# Side-chain swaps in an antibody Fv against a DUF4286 protein

The target is a DUF4286 domain-containing protein from Bacteroidales, possibly a single domain of it: MLIFNITYLVSDKVRAPWLTWVREQHIPFMLNSNYFTQPQLARVITSAEQEGTSFSVQFRVEDMRTLKLWNQEFSAEFKEECSRQFGSEVVFFTTVLDLIDHN

The starting Fv, numbered sequentially along each of VH and VL: VH: EVQLVESGPGLVKPSETLSLTCTVSRFSGGSYIVTWIRQPPGKGLEWIGGILDSGRTFYSSWAKSRVTISVDTSKNQFSLKLSSVTAADTAVYYCARADDENSGTPFALDLWGQGTLVTVSS VL: DIQMTQSPSSLSASVGDRVTITCQSIKSLIGMALGWYQQKPGKAPKLLIYEMFFLASGVPSRFSGSGSGTDFTLTISSLQPEDFATYYCAGFEFESQTGTFGQGTKVEIK

In silico complex, binder last:
Amino acid sequence: MLIFNITYLVSDKVRAPWLTWVREQHIPFMLNSNYFTQPQLARVITSAEQEGTSFSVQFRVEDMRTLKLWNQEFSAEFKEECSRQFGSEVVFFTTVLDLIDHN
Amino acid sequence: EVQLVESGPGLVKPSETLSLTCTVSRFSGGSYIVTWIRQPPGKGLEWIGGILDSGRTFYSSWAKSRVTISVDTSKNQFSLKLSSVTAADTAVYYCARADDENSGTPFALDLWGQGTLVTVSS
Amino acid sequence: DIQMTQSPSSLSASVGDRVTITCQSIKSLIGMALGWYQQKPGKAPKLLIYEMFFLASGVPSRFSGSGSGTDFTLTISSLQPEDFATYYCAGFEFESQTGTFGQGTKVEIK
């Protein structure tokens, strides 16, 4: 079982519409692929030395093979959906974690 | 096809300001970040900072007090200014960015300039 | 700023060997944009791996990335003559909004 984590760096200018978008469009888009479950949205606590707010959007995915299948099928749309709406006011990157302790 | 070219003086005197320009060969229409990296001769890569086309900047902690990164989108130009230089600032300076396919992932630097050597010497 | 420690600093290997280079962070890898770069003498770095395990366009499938906890690893499954170079891990840490490179690993052909 893996965690697919998306870290968004969101400018103050677009924070409110981004929070609406992530809840109403992005998370449903990810779940509708049927590869991901258990969405979590959190604000990242930062040192606040630079402008903007950091958010983490996390999903569970079964294994690396499943994540690679999702990537082959959906990666282009996944990368484009945020930039189409917010341009460079929102940037992001992904991290994959192996879930060691679960149950 | 997008290309990046670094330009500026190859020689800078101690205590002066190093000034470099990164020119992007064509407008791509996507969102992207331009990142500045340097490499002292015979040494490793050092991340300096980056700028989005919106003007939002990111700096390494050492760079915050000495470095200004800026953009002129009308000229497709990104600038680096490094103040109060010493011999330790002698390096090859690179600009780099994500490809248009990676516009939402500014840290995947798959387009690099050739680099320009800047020597700090009297 | 984050600190990333690469090991080994250099290695010598034969064509066909499996090569592993490790980058260790002081902090958990969650919240870091992680990548691997290859650099040959006199050339700009080339992106190999981005976001821990995604292969960059045009990079041979013998290259792979992985990570667990604080360790971020590049593997070359079967070393080729064109693979001797210096390899750098890179990370951008979201909490501090800063980037860093590891010190590099020089891979030499035996």

Every structure and binding outcome here is a computer prediction, not a measurement.

## The second loops of VL and VH

VL Glu51 rests against target Phe93 and Thr94 and hydrogen-bonds to Thr94, including its backbone. Would you expect VL Glu51Lys to make a stronger or weaker binder?

Weaker, by prediction, so the starting design remains the parent, the best design so far and the basis for the next trial. The variant has no reliable modelled pose. A likely reason is that glutamate accepts hydrogen bonds, whereas lysine's positive tip can only donate them.

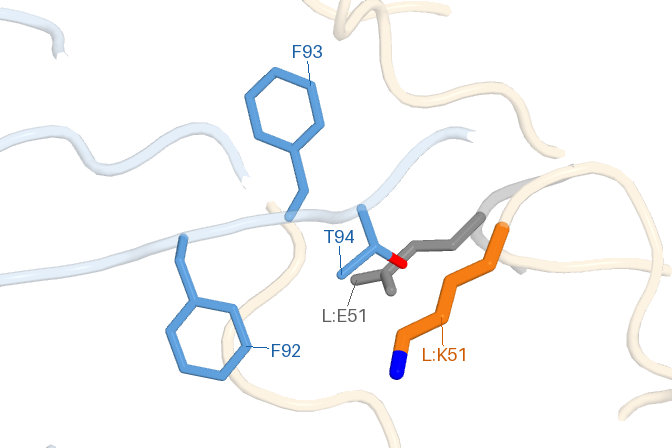
VL Glu51Lys near target Phe92, Phe93 and Thr94, with the old side chain in gray, the new one in orange and target residues in blue. The close-ups each come from a single predicted structure, whose polar contacts are dashed; some don't hold up in repeat predictions, and the text doesn't count them.

VH Tyr59 has no lasting contact with the target. Does VH Tyr59Phe give better predicted affinity than the parent has?

No, about equal, and the parent stays. Phenylalanine makes no steady contact either, so the missing hydroxyl probably had little role at the interface.

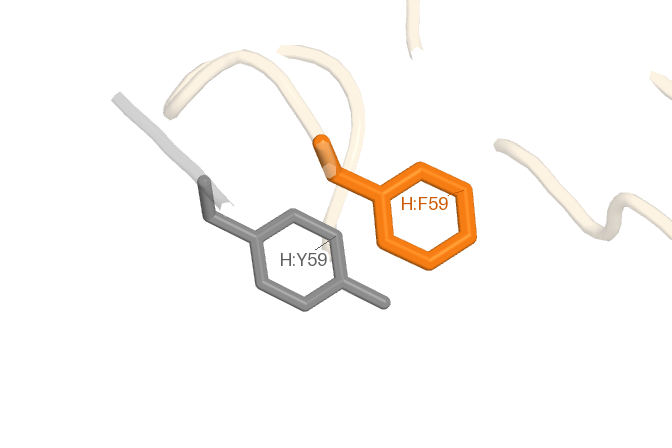
VH Tyr59Phe, with no target residue near enough to draw.

## VH loops along target Phe92 and Leu9

VH Gly104, in CDR-H3, shares a backbone-to-backbone hydrogen bond with target Phe92. Is the VH Gly104Tyr variant predicted to be a poorer binder?

No, it is modelled as equivalent and is not kept. Tyrosine lies against target Lys79, but the backbone bond disappears and VH Leu52 leaves target Val91. The gain and losses may roughly cancel.

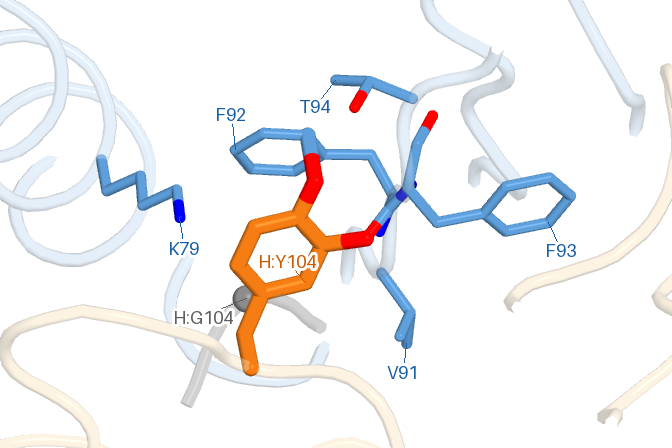
VH Gly104Tyr with target Lys79 and Val91 through Thr94.

VH Phe58, in CDR-H2, leans on target Leu9. Should VH Phe58Leu bind more tightly or more loosely in the model?

Neither; it is expected to bind about as well, leaving the parent unchanged. The smaller leucine makes no steady contact, and VH Arg56 loses its salt bridge to target Glu51. A new hydrogen bond from the VH Ser103 backbone to target Lys79 may compensate.

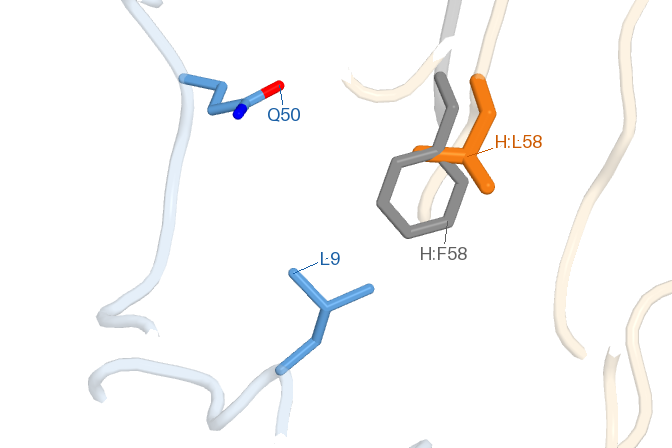
VH Phe58Leu with target Leu9 and Gln50.

## Around target Asn71 and Phe93

VL Phe54, in CDR-L2, sits against target Asn71. Is VL Phe54Asp bad news for predicted binding?

No, it is neutral news, and the parent stands. Aspartate holds no lasting contact, VL Phe53 leaves target Met64, and VH Leu52 leaves target Val91. New hydrogen bonds may offset this, linking the VL Ile30 backbone to target Thr7 and VL Gln97 to the backbone of target Glu51.

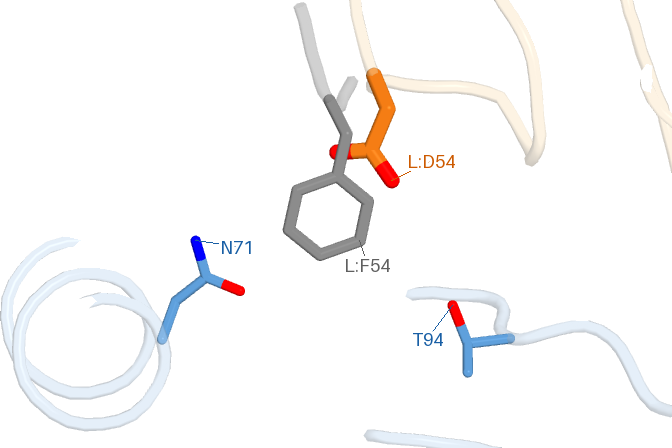
VL Phe54Asp with target Asn71 and Thr94.

VH Phe107, in CDR-H3, packs against target Phe93. With VH Phe107Gly, would the predicted binder be stronger or weaker?

Weaker, and the swap is dropped. The model cannot place this variant on the target with confidence. Glycine removes the aromatic ring and makes the loop more flexible, either of which could undo the fit around target Phe93.

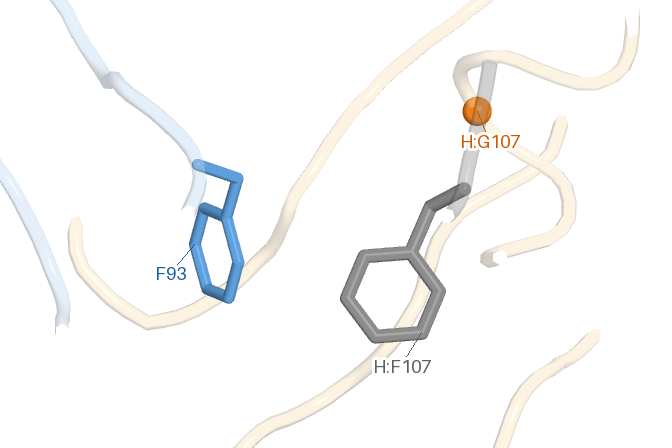
VH Phe107Gly beside target Phe93, with the variant overlaid on the parent's pose.

VL Ala33, in CDR-L1, also touches target Phe93. Does VL Ala33Glu improve the computed affinity?

No, the computed affinity is poorer, so alanine stays. No trustworthy pose emerges. Glutamate probably crowds a spot suited to a methyl group, while bringing a charge up against a nonpolar ring.

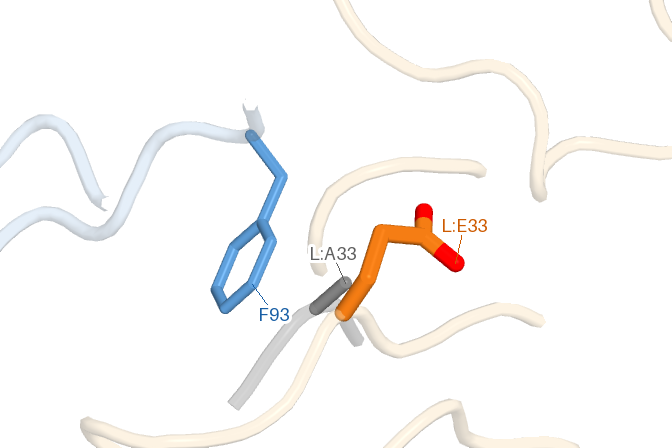
VL Ala33Glu beside target Phe93.

## CDR-L1, CDR-L3 and CDR-H2 near target Thr7 and Leu9

VL Gly31 only grazes target Phe93 and Thr95. Is VL Gly31His modelled as a poorer binder than the parent?

No, as a better one, and it becomes the parent. Histidine hydrogen-bonds to target Thr7. VL Phe94 also gains packing on target Val44 and Thr46, and its backbone bonds to target Gln50. The polar ring seems to reach a partner that glycine, with no side chain, could not.

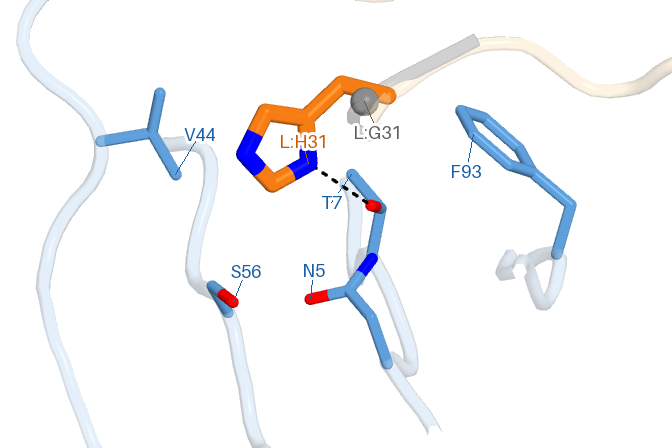
VL Gly31His with target Asn5, Thr7, Val44, Ser56 and Phe93.

VL Phe94 now contacts target Thr7, Val44, Thr46, Ser54 and Phe93, besides its backbone bond to Gln50. Is VL Phe94Ile expected to bind more tightly or more loosely?

More tightly in the prediction, so it is carried forward. Isoleucine packs against target Thr7, Leu9 and Phe93. VH Arg56 and Phe58 regain contact with target Leu9, and VH Ser31 again bonds to the backbone of target Ser88. The smaller hydrophobic side chain touches less itself but may let VH settle closer.

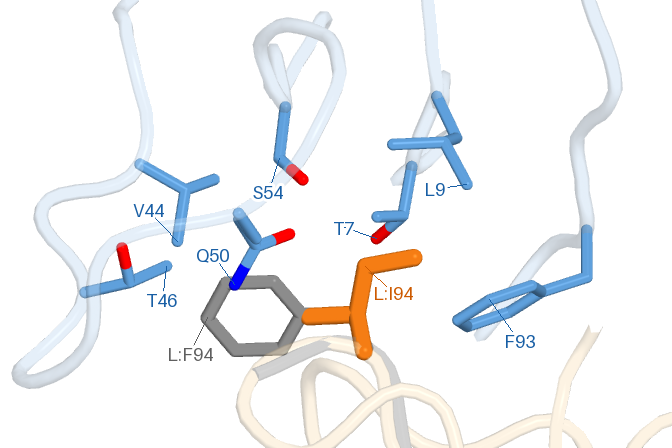
VL Phe94Ile with target Thr7, Leu9, Val44, Thr46, Gln50, Ser54 and Phe93.

VH Arg56 lies against target Leu9 and Glu51, forming a salt bridge and a hydrogen bond to the backbone of the latter. VH Asn102 has no steady contact. Do VH Arg56Met and VH Asn102Ser together spell trouble for predicted binding?

No, predicted binding rises, and both enter the parent. Met56 packs against target Leu9, Ser11 and Glu51, while Ser102 has no steady partner. VH Phe107 gains target Phe92 and VL Gln97 bonds to the backbone of target Glu51, though VH Ser31 and Asp53 lose their bonds to target Ser88. Methionine may suit the greasy surface of target Leu9, but this trial cannot credit either swap alone.

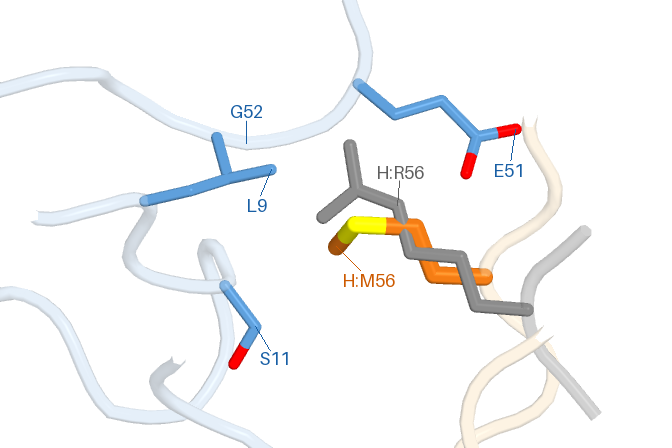
VH Arg56Met with target Leu9, Ser11, Glu51 and Gly52.

## CDR-H3 and the neighboring VL surface

VH Pro106 rests on target Val91 and Phe92. Would you predict a stronger or weaker binder from VH Pro106Leu?

The model says weaker, and proline stays. Leucine keeps target Val91 and makes a backbone-to-backbone bond with Phe92, while the VH Thr57 backbone bonds to target Glu51. However, VH Phe107 loses target Val91, Phe92 and Phe93. Proline's rigid ring probably holds its aromatic neighbor in position.

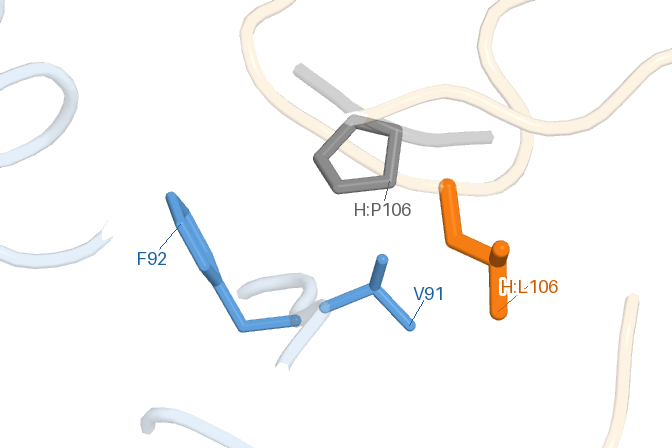
VH Pro106Leu with target Val91 and Phe92.

VL Phe54 still lies against target Asn71. Does VL Phe54Ile offer better modelled affinity than the parent?

No, poorer, so it is set aside. Isoleucine makes no lasting contact. VH Asp53 regains its bond to target Ser88, but the VH Ser103 backbone loses target Lys79 and VH Phe107 loses target Phe92. Aspartate also gave up target Asn71, without a predicted cost in an earlier parent, so that loss alone does not explain the result. The changes in CDR-H3 may matter more.

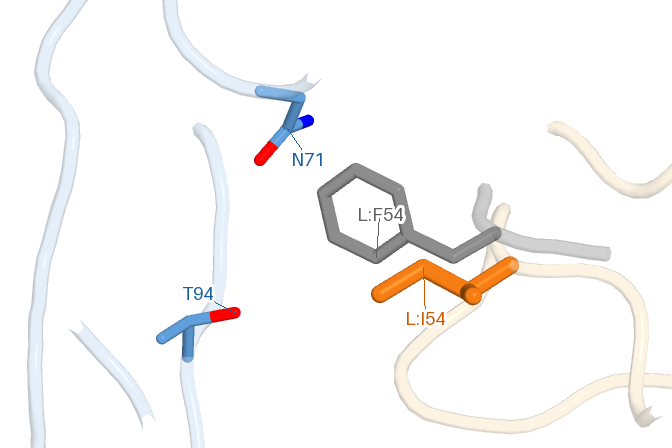
VL Phe54Ile with target Asn71 and Thr94.

VL Leu29 has no steady hold on the target. Is the VL Leu29Met variant computed to be a poorer binder?

No, an equivalent one, and the parent is retained. Methionine merely brushes target Thr95, probably too lightly to matter.

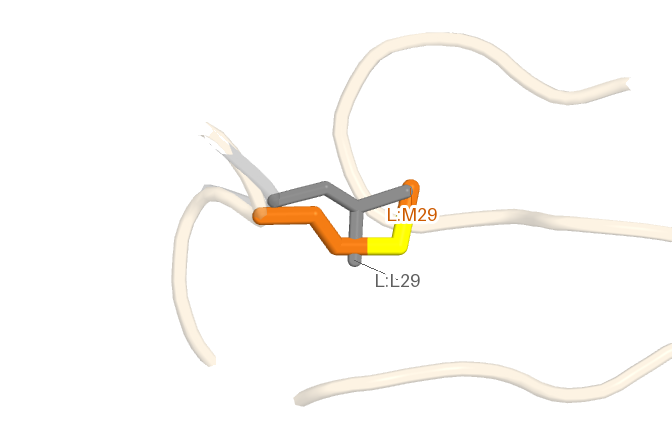
VL Leu29Met, with no target residue within drawing range.

VL Tyr50, a framework residue, only just touches target Lys79 in this parent. Should VL Tyr50Lys bind more tightly or more loosely?

More loosely, according to the model, so tyrosine remains. The new lysine sits close to target Lys79, and repulsion between their positive charges is the likely cause. VH Phe107 also loses target Phe92, although VH Asp53 gains a bond to target Ser88.

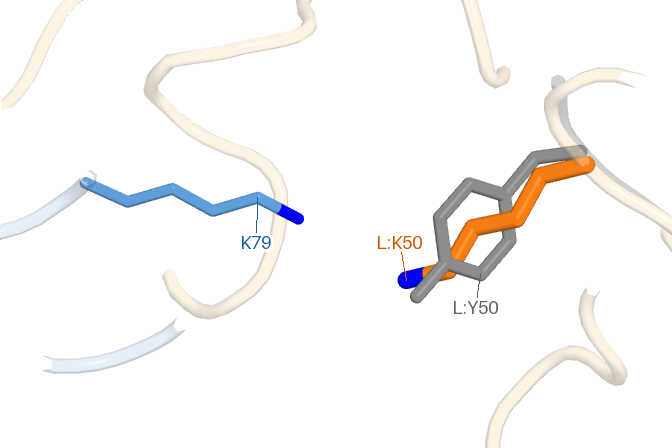
VL Tyr50Lys beside target Lys79.

VH Thr105 packs against target Lys79. Is VH Thr105Arg bad news for predicted binding?

No, good news: predicted binding rises and the swap is kept. Arginine lies against target Phe78 and Phe92. The VH Ser102 backbone gains a hydrogen bond to target Lys79, and VL Glu95 gains one to target Ser47. Arginine's long chain and flat, charged tip suit aromatic rings, which may explain why a positive residue succeeds here.

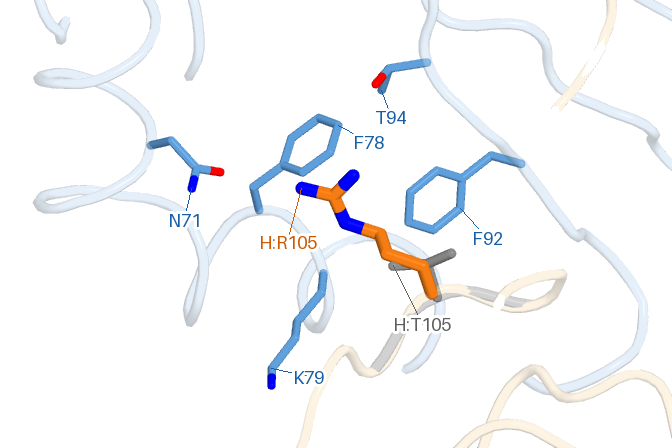
VH Thr105Arg with target Asn71, Phe78, Lys79, Phe92 and Thr94.

## What this target wants from a binder

The best design combines VL Gly31His and Phe94Ile with VH Arg56Met, Asn102Ser and Thr105Arg. Its modelled interface is confident, and its predicted binding is far better than that of the starting Fv.

Its sequence is: VH: EVQLVESGPGLVKPSETLSLTCTVSRFSGGSYIVTWIRQPPGKGLEWIGGILDSGMTFYSSWAKSRVTISVDTSKNQFSLKLSSVTAADTAVYYCARADDESSGRPFALDLWGQGTLVTVSS VL: DIQMTQSPSSLSASVGDRVTITCQSIKSLIHMALGWYQQKPGKAPKLLIYEMFFLASGVPSRFSGSGSGTDFTLTISSLQPEDFATYYCAGFEIESQTGTFGQGTKVEIK

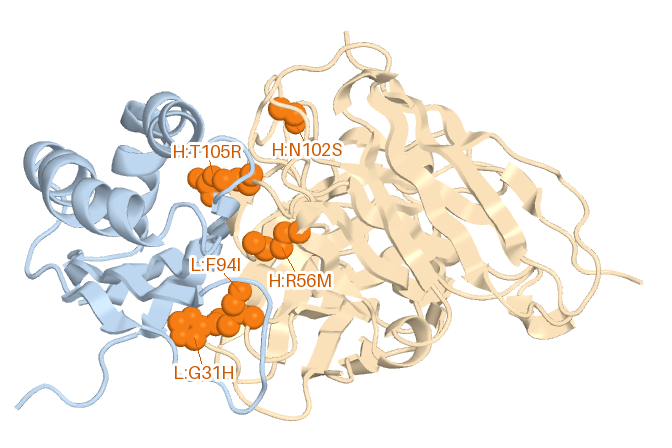
The whole final complex, with the target in pale blue, the binder in pale orange and side chains that differ from the start as orange spheres.

The predictions favor a close fit along the target strand from Val91 to Thr94. That means a rigid proline at VH 106, an aromatic ring at VH 107, a small alanine at VL 33, and glutamate at VL 51 to hydrogen-bond with target Thr94. Arginine at VH 105 extends this patch to target Phe78.

Near target Thr7 and Leu9, they favor hydrogen-bonding histidine at VL 31 and compact, hydrophobic isoleucine at VL 94. Methionine at VH 56 also fits, though it was tried only alongside serine at VH 102. Phenylalanine remains the safe choice at VL 54, while the swaps tried at VH 58, 59 and 104 and VL 29 make little predicted difference.

The predictions argue against reversing the charge at VL 51, putting a larger, charged residue at VL 33, placing lysine at VL 50 beside target Lys79, and stripping away or dislodging the ring of VH Phe107.